The starting design was a 123-residue nanobody directed at a DUF190 domain-containing protein from Ktedonobacterales. All structures and binding changes described here were computed, and none was measured in the lab.

Target sequence: MANQLRASSRLRGKRLRIFIGEEQKQQGRPLYQLLLEAAYRHGALVATVLRGIEGFGPQQRLATNRFSDIAENLPLIVDIVIQEQRLSSLLVELDSLVEQGMITSTPIEMLLPGGDA

Starting nanobody: QVQLQESGGGLVQAGGSLRLSCTASGRTFSIVLMGWFRQAPGKEREFVATVLMRRNFTDYADSVKGRFTISRDNAKNTVYLQMNSLKPEDTAVYYCAAMVRGSFSLDDNFDYWGQGTQVTVSS

Residues are numbered sequentially along each chain, not by an antibody scheme. The nanobody sat across a target helix, with its Val32 and Leu33 (CDR1), Leu52 (CDR2) and Met99 (CDR3) covering the stretch from Ser88 to Asp95. CDR2 also reached the adjoining loop and strand, while the binder's Asp59 and framework Asp62 paired with the target's Lys14 and Arg12. Each step modified the best design so far, called the parent, and was judged against it.

## Step 1: R54M+D107S

The model's output for R54M+D107S was sharply impaired binding, with no reliable pose. Arg54 in CDR2 had formed a salt bridge with the target's Asp95 and hydrogen bonds to the backbone of Asp95, Val98 and Glu99. Methionine's side chain can supply neither. This seemed the likelier cause, since Asp107 in CDR3 had only grazed the target.

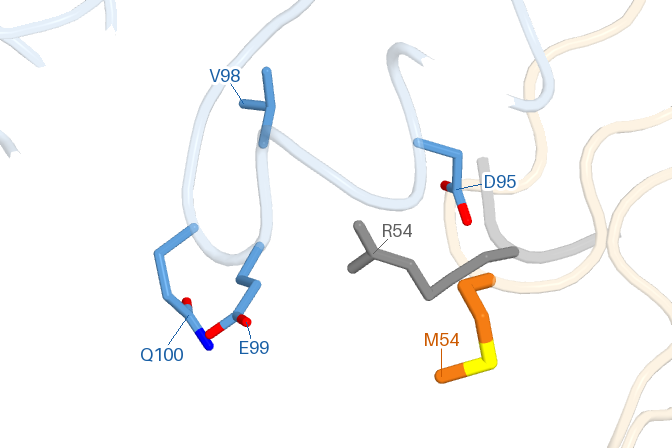
R54M near the target's Asp95, Val98 and Glu99, with the old side chain gray, the new one orange and target residues blue. Dashes in these pictures mark polar contacts in a single prediction; only those that persist from model to model count as bonds in the text.

## Step 2: R55F+D107E

With R55F+D107E, binding would probably be severely compromised. Arg55 in CDR2 had paired with the target's Asp95, hydrogen-bonded to the Val98 and Gly101 backbone and rested on Ile103. Phenylalanine could offer packing alone, which may explain why no credible complex formed, though lengthening Asp107 could have contributed. The parent was kept.

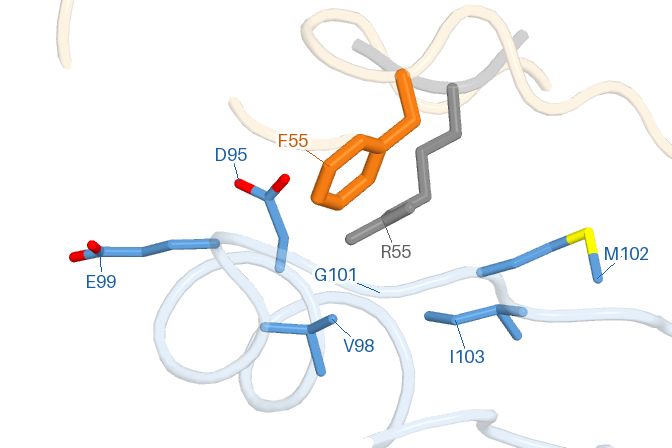
R55F beside the target's Asp95, Val98, Gly101 and Ile103.

## Step 3: F29S+D108N

The bottom line on F29S+D108N was improved predicted binding, and it became the parent. Position 29 in CDR1 made no lasting contact before or after. In CDR3, Asp108 had hydrogen-bonded to the backbone of the target's Ser88 and Ser89, whereas Asn108 only brushed Gln85 and Ser88. Meanwhile the binder's Phe104 settled on the target's Arg41 and His42. CDR3 may have rearranged favorably, but neither substitution could be credited alone.

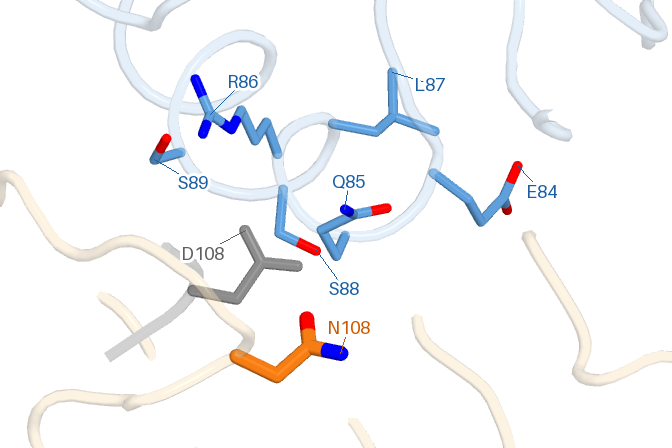
D108N near the target's Gln85, Ser88 and Ser89.

## Step 4: S105Y+N108Q

Given S105Y+N108Q, the target was expected to find the nanobody a much looser partner, and the pair was dropped. The binder's Ser105 had made a backbone hydrogen bond with the target's Ser89, and Asn108 lay lightly against the same helix. Both replacements were larger and may have crowded CDR3, although no dependable pose was available to show this.

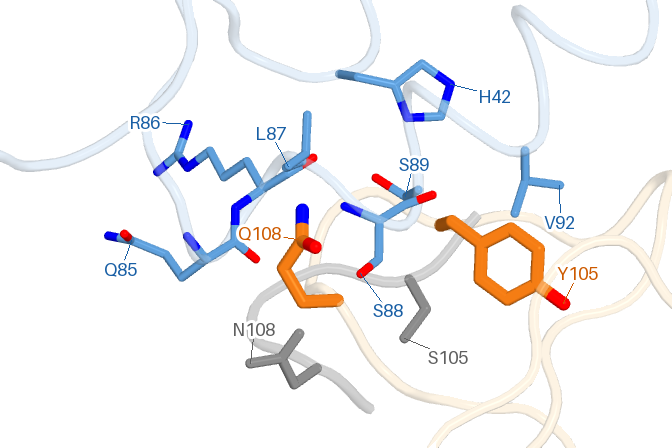
S105Y+N108Q laid onto the parent's pose, near the target's His42, Gln85, Ser88 and Ser89.

## Step 5: L33Y+F57W

Predicted affinity after L33Y+F57W fell steeply below the parent's, and the placement became uncertain. The binder's Leu33 had rested on the target's Ser88 and Val92, and its Phe57 on the target's Leu91 and Ser105. Both sites were already occupied, so the larger rings may not have fitted. The parent stood.

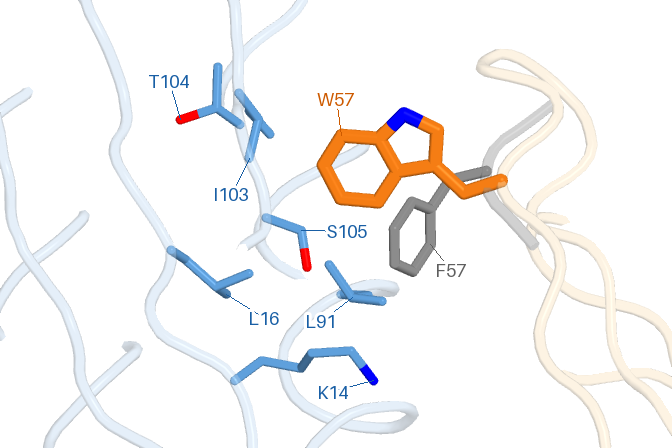
F57W beside the target's Leu91, Ile103 and Ser105.

## Step 6: R55F+R101E

For R55F+R101E, the model indicated heavily impaired binding and no trustworthy pose, so the parent remained. Phenylalanine again removed Arg55's salt bridge and hydrogen bonds. Arg101 in CDR3 had only skimmed the target's Val92 and Ser96, but glutamate would put negative charge near Asp95. Two losses sharing R55F cast suspicion on it without isolating it.

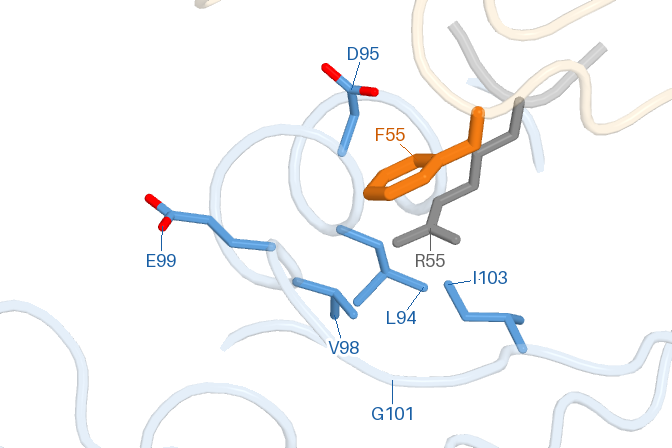
R55F near the target's Asp95, Val98, Gly101 and Ile103.

## Step 7: L52W+F104W

L52W+F104W would probably improve binding, and the pair was carried forward. Leu52 had touched only the target's Leu91. Trp52 spread over Leu91, Leu94, Asp95 and Ile103 and hydrogen-bonded to Asp95, a plausible fit for a broad ring with its own NH donor. The binder's residue 104 moved from the target's Arg41 and His42 to Glu93.

The binder's Arg101 replaced Arg55 in a salt bridge with Asp95, Leu33 reached Leu91, and Asn108 bonded to the Gln85 backbone, while Arg54 lost its bond to Val98. With so much shifting, Trp52's share of the gain remained an inference.

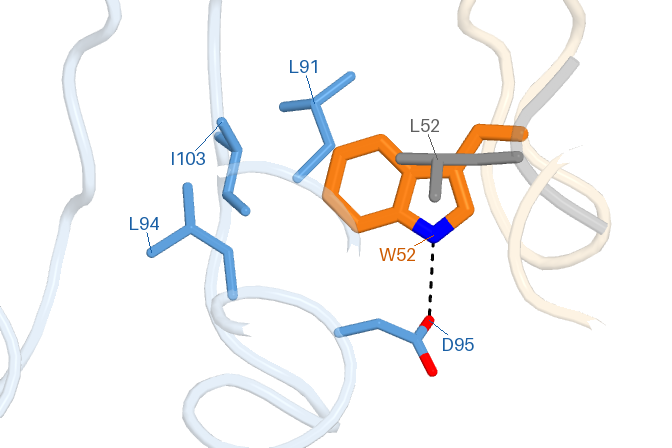
L52W against the target's Leu91, Leu94, Asp95 and Ile103.

## Step 8: W52V+R55L

The computed verdict on W52V+R55L was far poorer binding, with no settled pose. Valine was too short to cover Trp52's patch, and leucine could not reproduce Arg55's hydrogen bonds to the target's Val98 and Gly101 backbone. Either loss might have been enough, and neither substitution was kept.

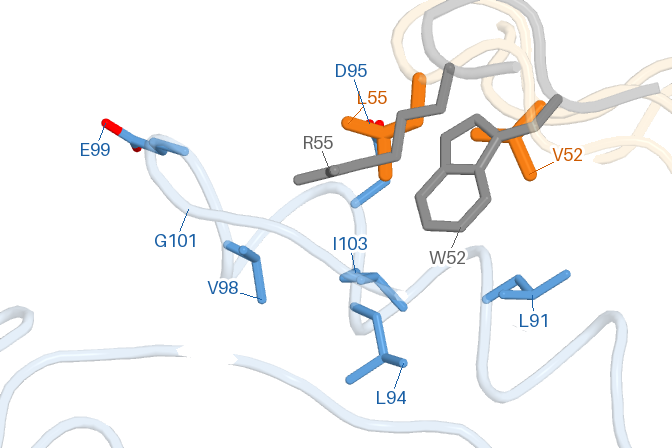
W52V+R55L near the target's Leu91, Asp95, Val98, Gly101 and Ile103.

## Step 9: W52L+V100L

W52L+V100L was predicted to make the nanobody a far weaker partner, and was discarded. Val100 in CDR3 had scarcely touched the target's Val92, whereas Trp52 had provided broad packing and a hydrogen bond to Asp95. Losing the ring was the readier explanation. However, earlier designs had docked with Leu52, so the contacts did not fully explain why this one had no reliable pose.

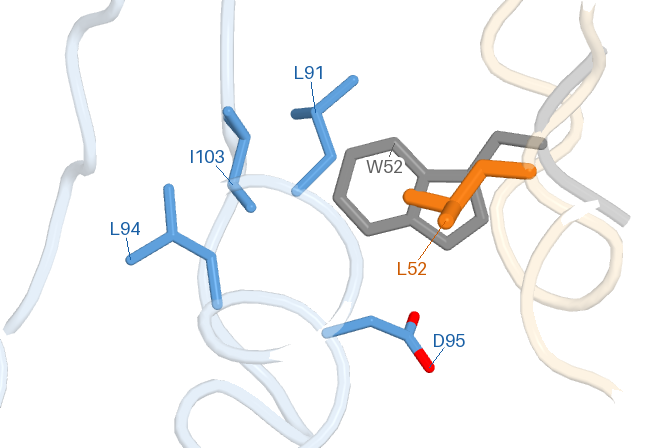
W52L beside the target's Leu91, Leu94, Asp95 and Ile103.

## Step 10: V100L+W104T

Modelled affinity rose greatly with V100L+W104T, which became the parent. Leu100 still only grazed the target's Val92, and Thr104 gave up the tryptophan's contact with Glu93. The new contacts lay elsewhere: the binder's Asp107 packed and formed a salt bridge with the target's Arg86, and made a backbone-to-backbone hydrogen bond with Ser89. Its neighbor Asn108 released Gln85 and Arg86. The pair may have let CDR3 seat better, though their separate effects were unknown.

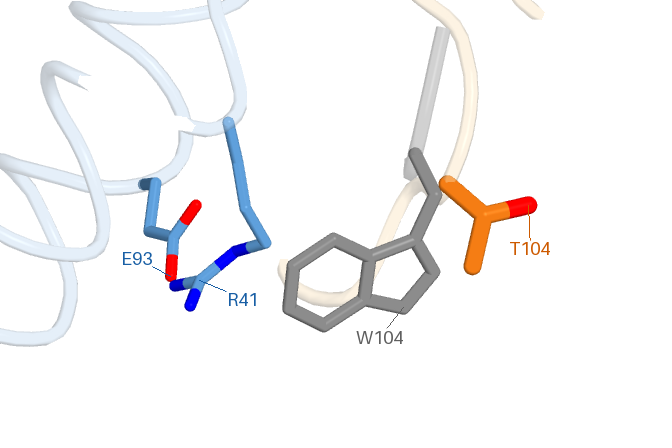
W104T near the target's Arg41 and Glu93.

## Step 11: R101K+F110R

The model returned strongly impaired binding for R101K+F110R, leaving the parent in place. In CDR3, Arg101 had paired with the target's Asp95 and Phe110 had lain on Ser88. Lysine keeps the charge but has a different reach and hydrogen-bonding geometry, while arginine replaces a nonpolar ring with a charge. Without a credible pose, the two effects could not be separated.

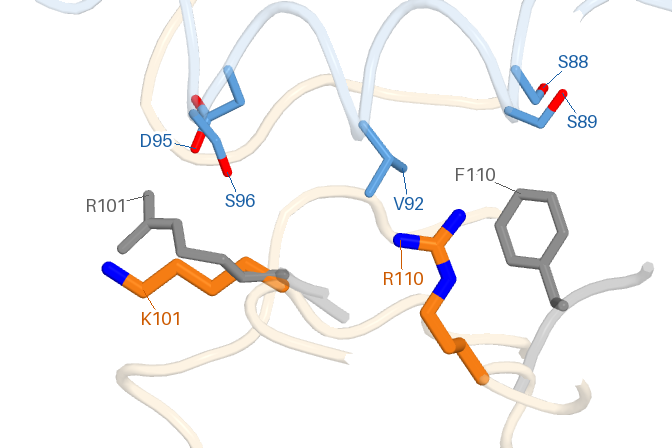
R101K+F110R laid onto the parent's pose, near the target's Ser88, Val92 and Asp95.

## Step 12: D59E+L100G

D59E+L100G would probably leave binding about the same, so the parent was retained. Glu59 in CDR2 kept the salt bridge to the target's Lys14 and added contact with Leu87, but still lay near the like-charged Glu84. The binder's Arg54 lost its bond to the Asp95 backbone, and Met99 left Ser88. Gly100 grazed Val92 as leucine had, suggesting that this side chain contributed little directly.

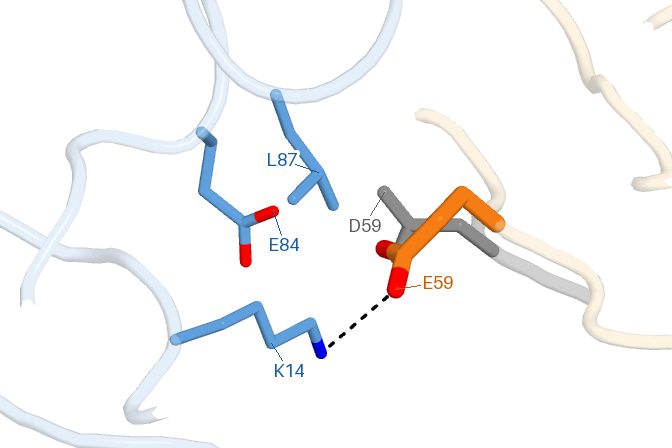
D59E among the target's Lys14, Glu84 and Leu87.

## Step 13: D59E+L106M

The upshot of D59E+L106M was essentially unaffected predicted binding, and it was not adopted. Glu59 repeated its contacts, and Arg54 again lost its bond to the target's Asp95 backbone. In CDR3, Met106 rested on the target's His42 just as leucine had. Both substitutions preserved the chemistry of their sites, which probably accounted for the tolerance.

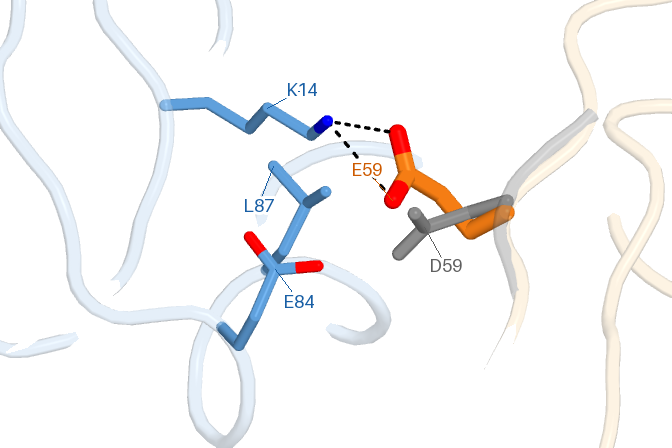
D59E beside the target's Lys14, Glu84 and Leu87.

## Step 14: R101S+L106D

With R101S+L106D, the target was expected to find the nanobody a looser partner, and the parent stayed. Ser101 lost the salt bridge to the target's Asp95 and merely brushed Val92, while Asp106 left His42. The binder's Asp107 and Asn108 also lost their hydrogen bonds to Ser89 and Ser88. The complex still formed, but CDR3 appeared less firmly attached.

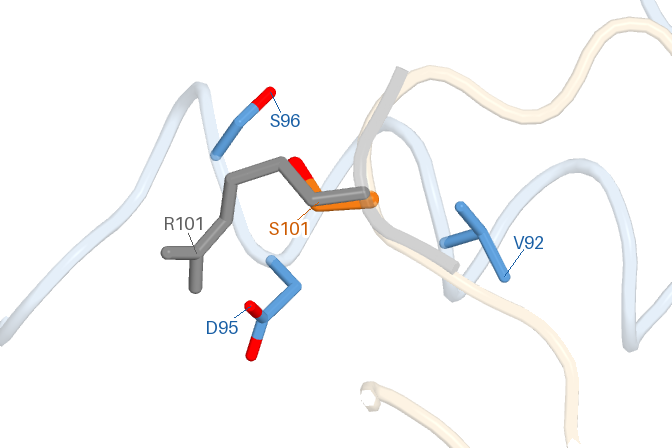
R101S near the target's Val92, Asp95 and Ser96.

## Step 15: L33D+L100F

Computed affinity dropped far below the parent's after L33D+L100F, which had no dependable pose and was set aside. The binder's Leu33 had covered the target's Ser88, Leu91 and Val92, a largely nonpolar surface where burying aspartate would be costly. Position 100 was peripheral, though a bulky ring there might also have interfered.

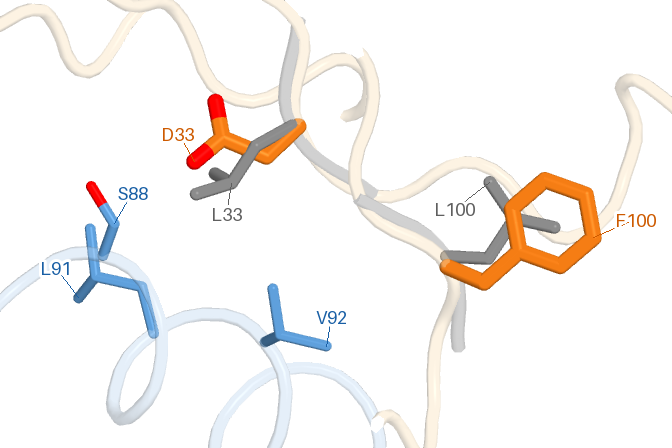
L33D+L100F laid onto the parent's pose, near the target's Ser88, Leu91 and Val92.

## Step 16: L33N+L106M

The model's result for L33N+L106M was greatly impaired binding with an uncertain pose, so the parent held. Met106 had been tolerated on the target's His42 in step 13, which pointed to L33N. Even an uncharged polar group of roughly leucine's size seemed ill suited to the target's Leu91 and Val92.

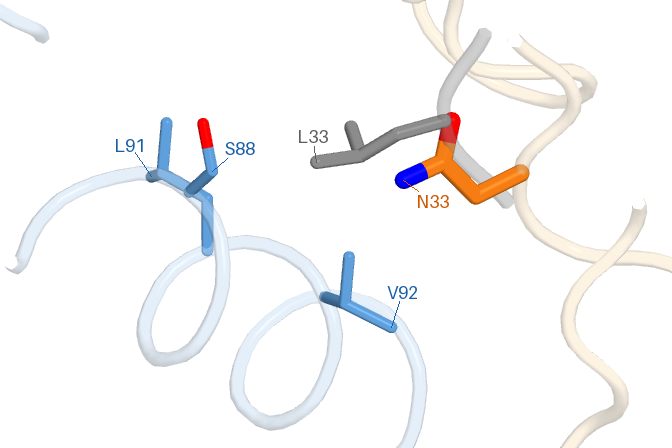
L33N against the target's Ser88, Leu91 and Val92.

## Step 17: V32W+D107Q

V32W+D107Q would probably compromise binding badly, and it was not kept. The binder's Val32 had sat against the target's Val92 and Asp95, where tryptophan might be too large. Glutamine removed the charge with which Asp107 had paired with the target's Arg86. No reliable complex emerged to distinguish these explanations.

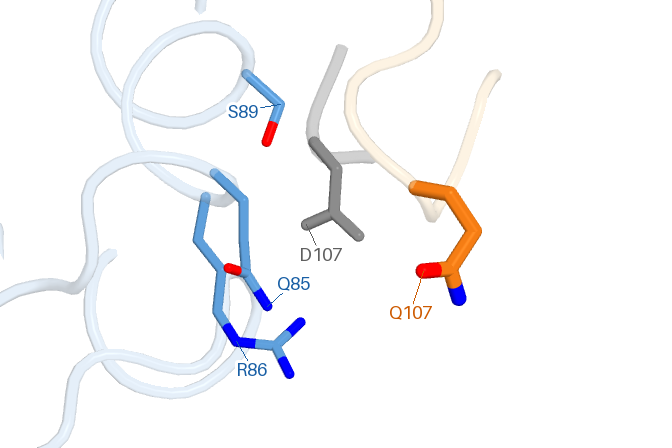
D107Q laid onto the parent's pose, near the target's Gln85, Arg86 and Ser89.

## The best design

The design from step 10 was the best overall. It differed from the start by F29S+L52W+V100L+F104T+D108N, had a confidently modelled interface and was predicted to bind far better.

Final sequence: QVQLQESGGGLVQAGGSLRLSCTASGRTSSIVLMGWFRQAPGKEREFVATVWMRRNFTDYADSVKGRFTISRDNAKNTVYLQMNSLKPEDTAVYYCAAMLRGSTSLDNNFDYWGQGTQVTVSS

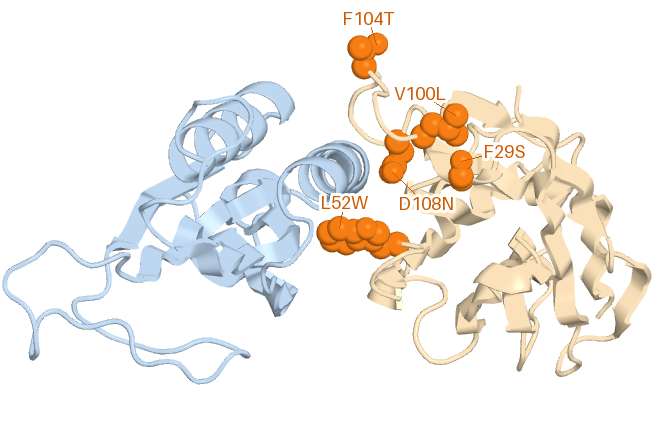
The final complex, with the target pale blue, the binder pale orange and side chains that differ from the start shown as orange spheres.

## What the target wants

The predictions favored nonpolar cover for the target helix around Leu91 and Val92, supplied by the binder's Val32, Leu33, Phe57 and Met99, with Trp52 extending to Ile103 and hydrogen-bonding to Asp95. They also favored arginines around the acidic Asp95 and the adjoining loop: the binder's Arg54 and Arg101 for salt bridges, and Arg54 and Arg55 for bonds to the target backbone.

Around this core, the favored binder had acids at 59, 62 and 107, facing the target's Lys14, Arg12 and Arg86. Its Asn108 and Phe110 met Ser88, and leucine or methionine at 106 lay against His42. Glutamate served about as well as aspartate at 59, and positions 29, 100 and 104 needed no firm target contact.

The predictions argued against polar residues or tyrosine at binder position 33, shrinking Trp52, replacing the three arginines, putting charge at 106 or 110, and enlarging residues already lying against the target at 32, 57 or 105. Because all substitutions were made in pairs, these preferences for single positions remained inferences.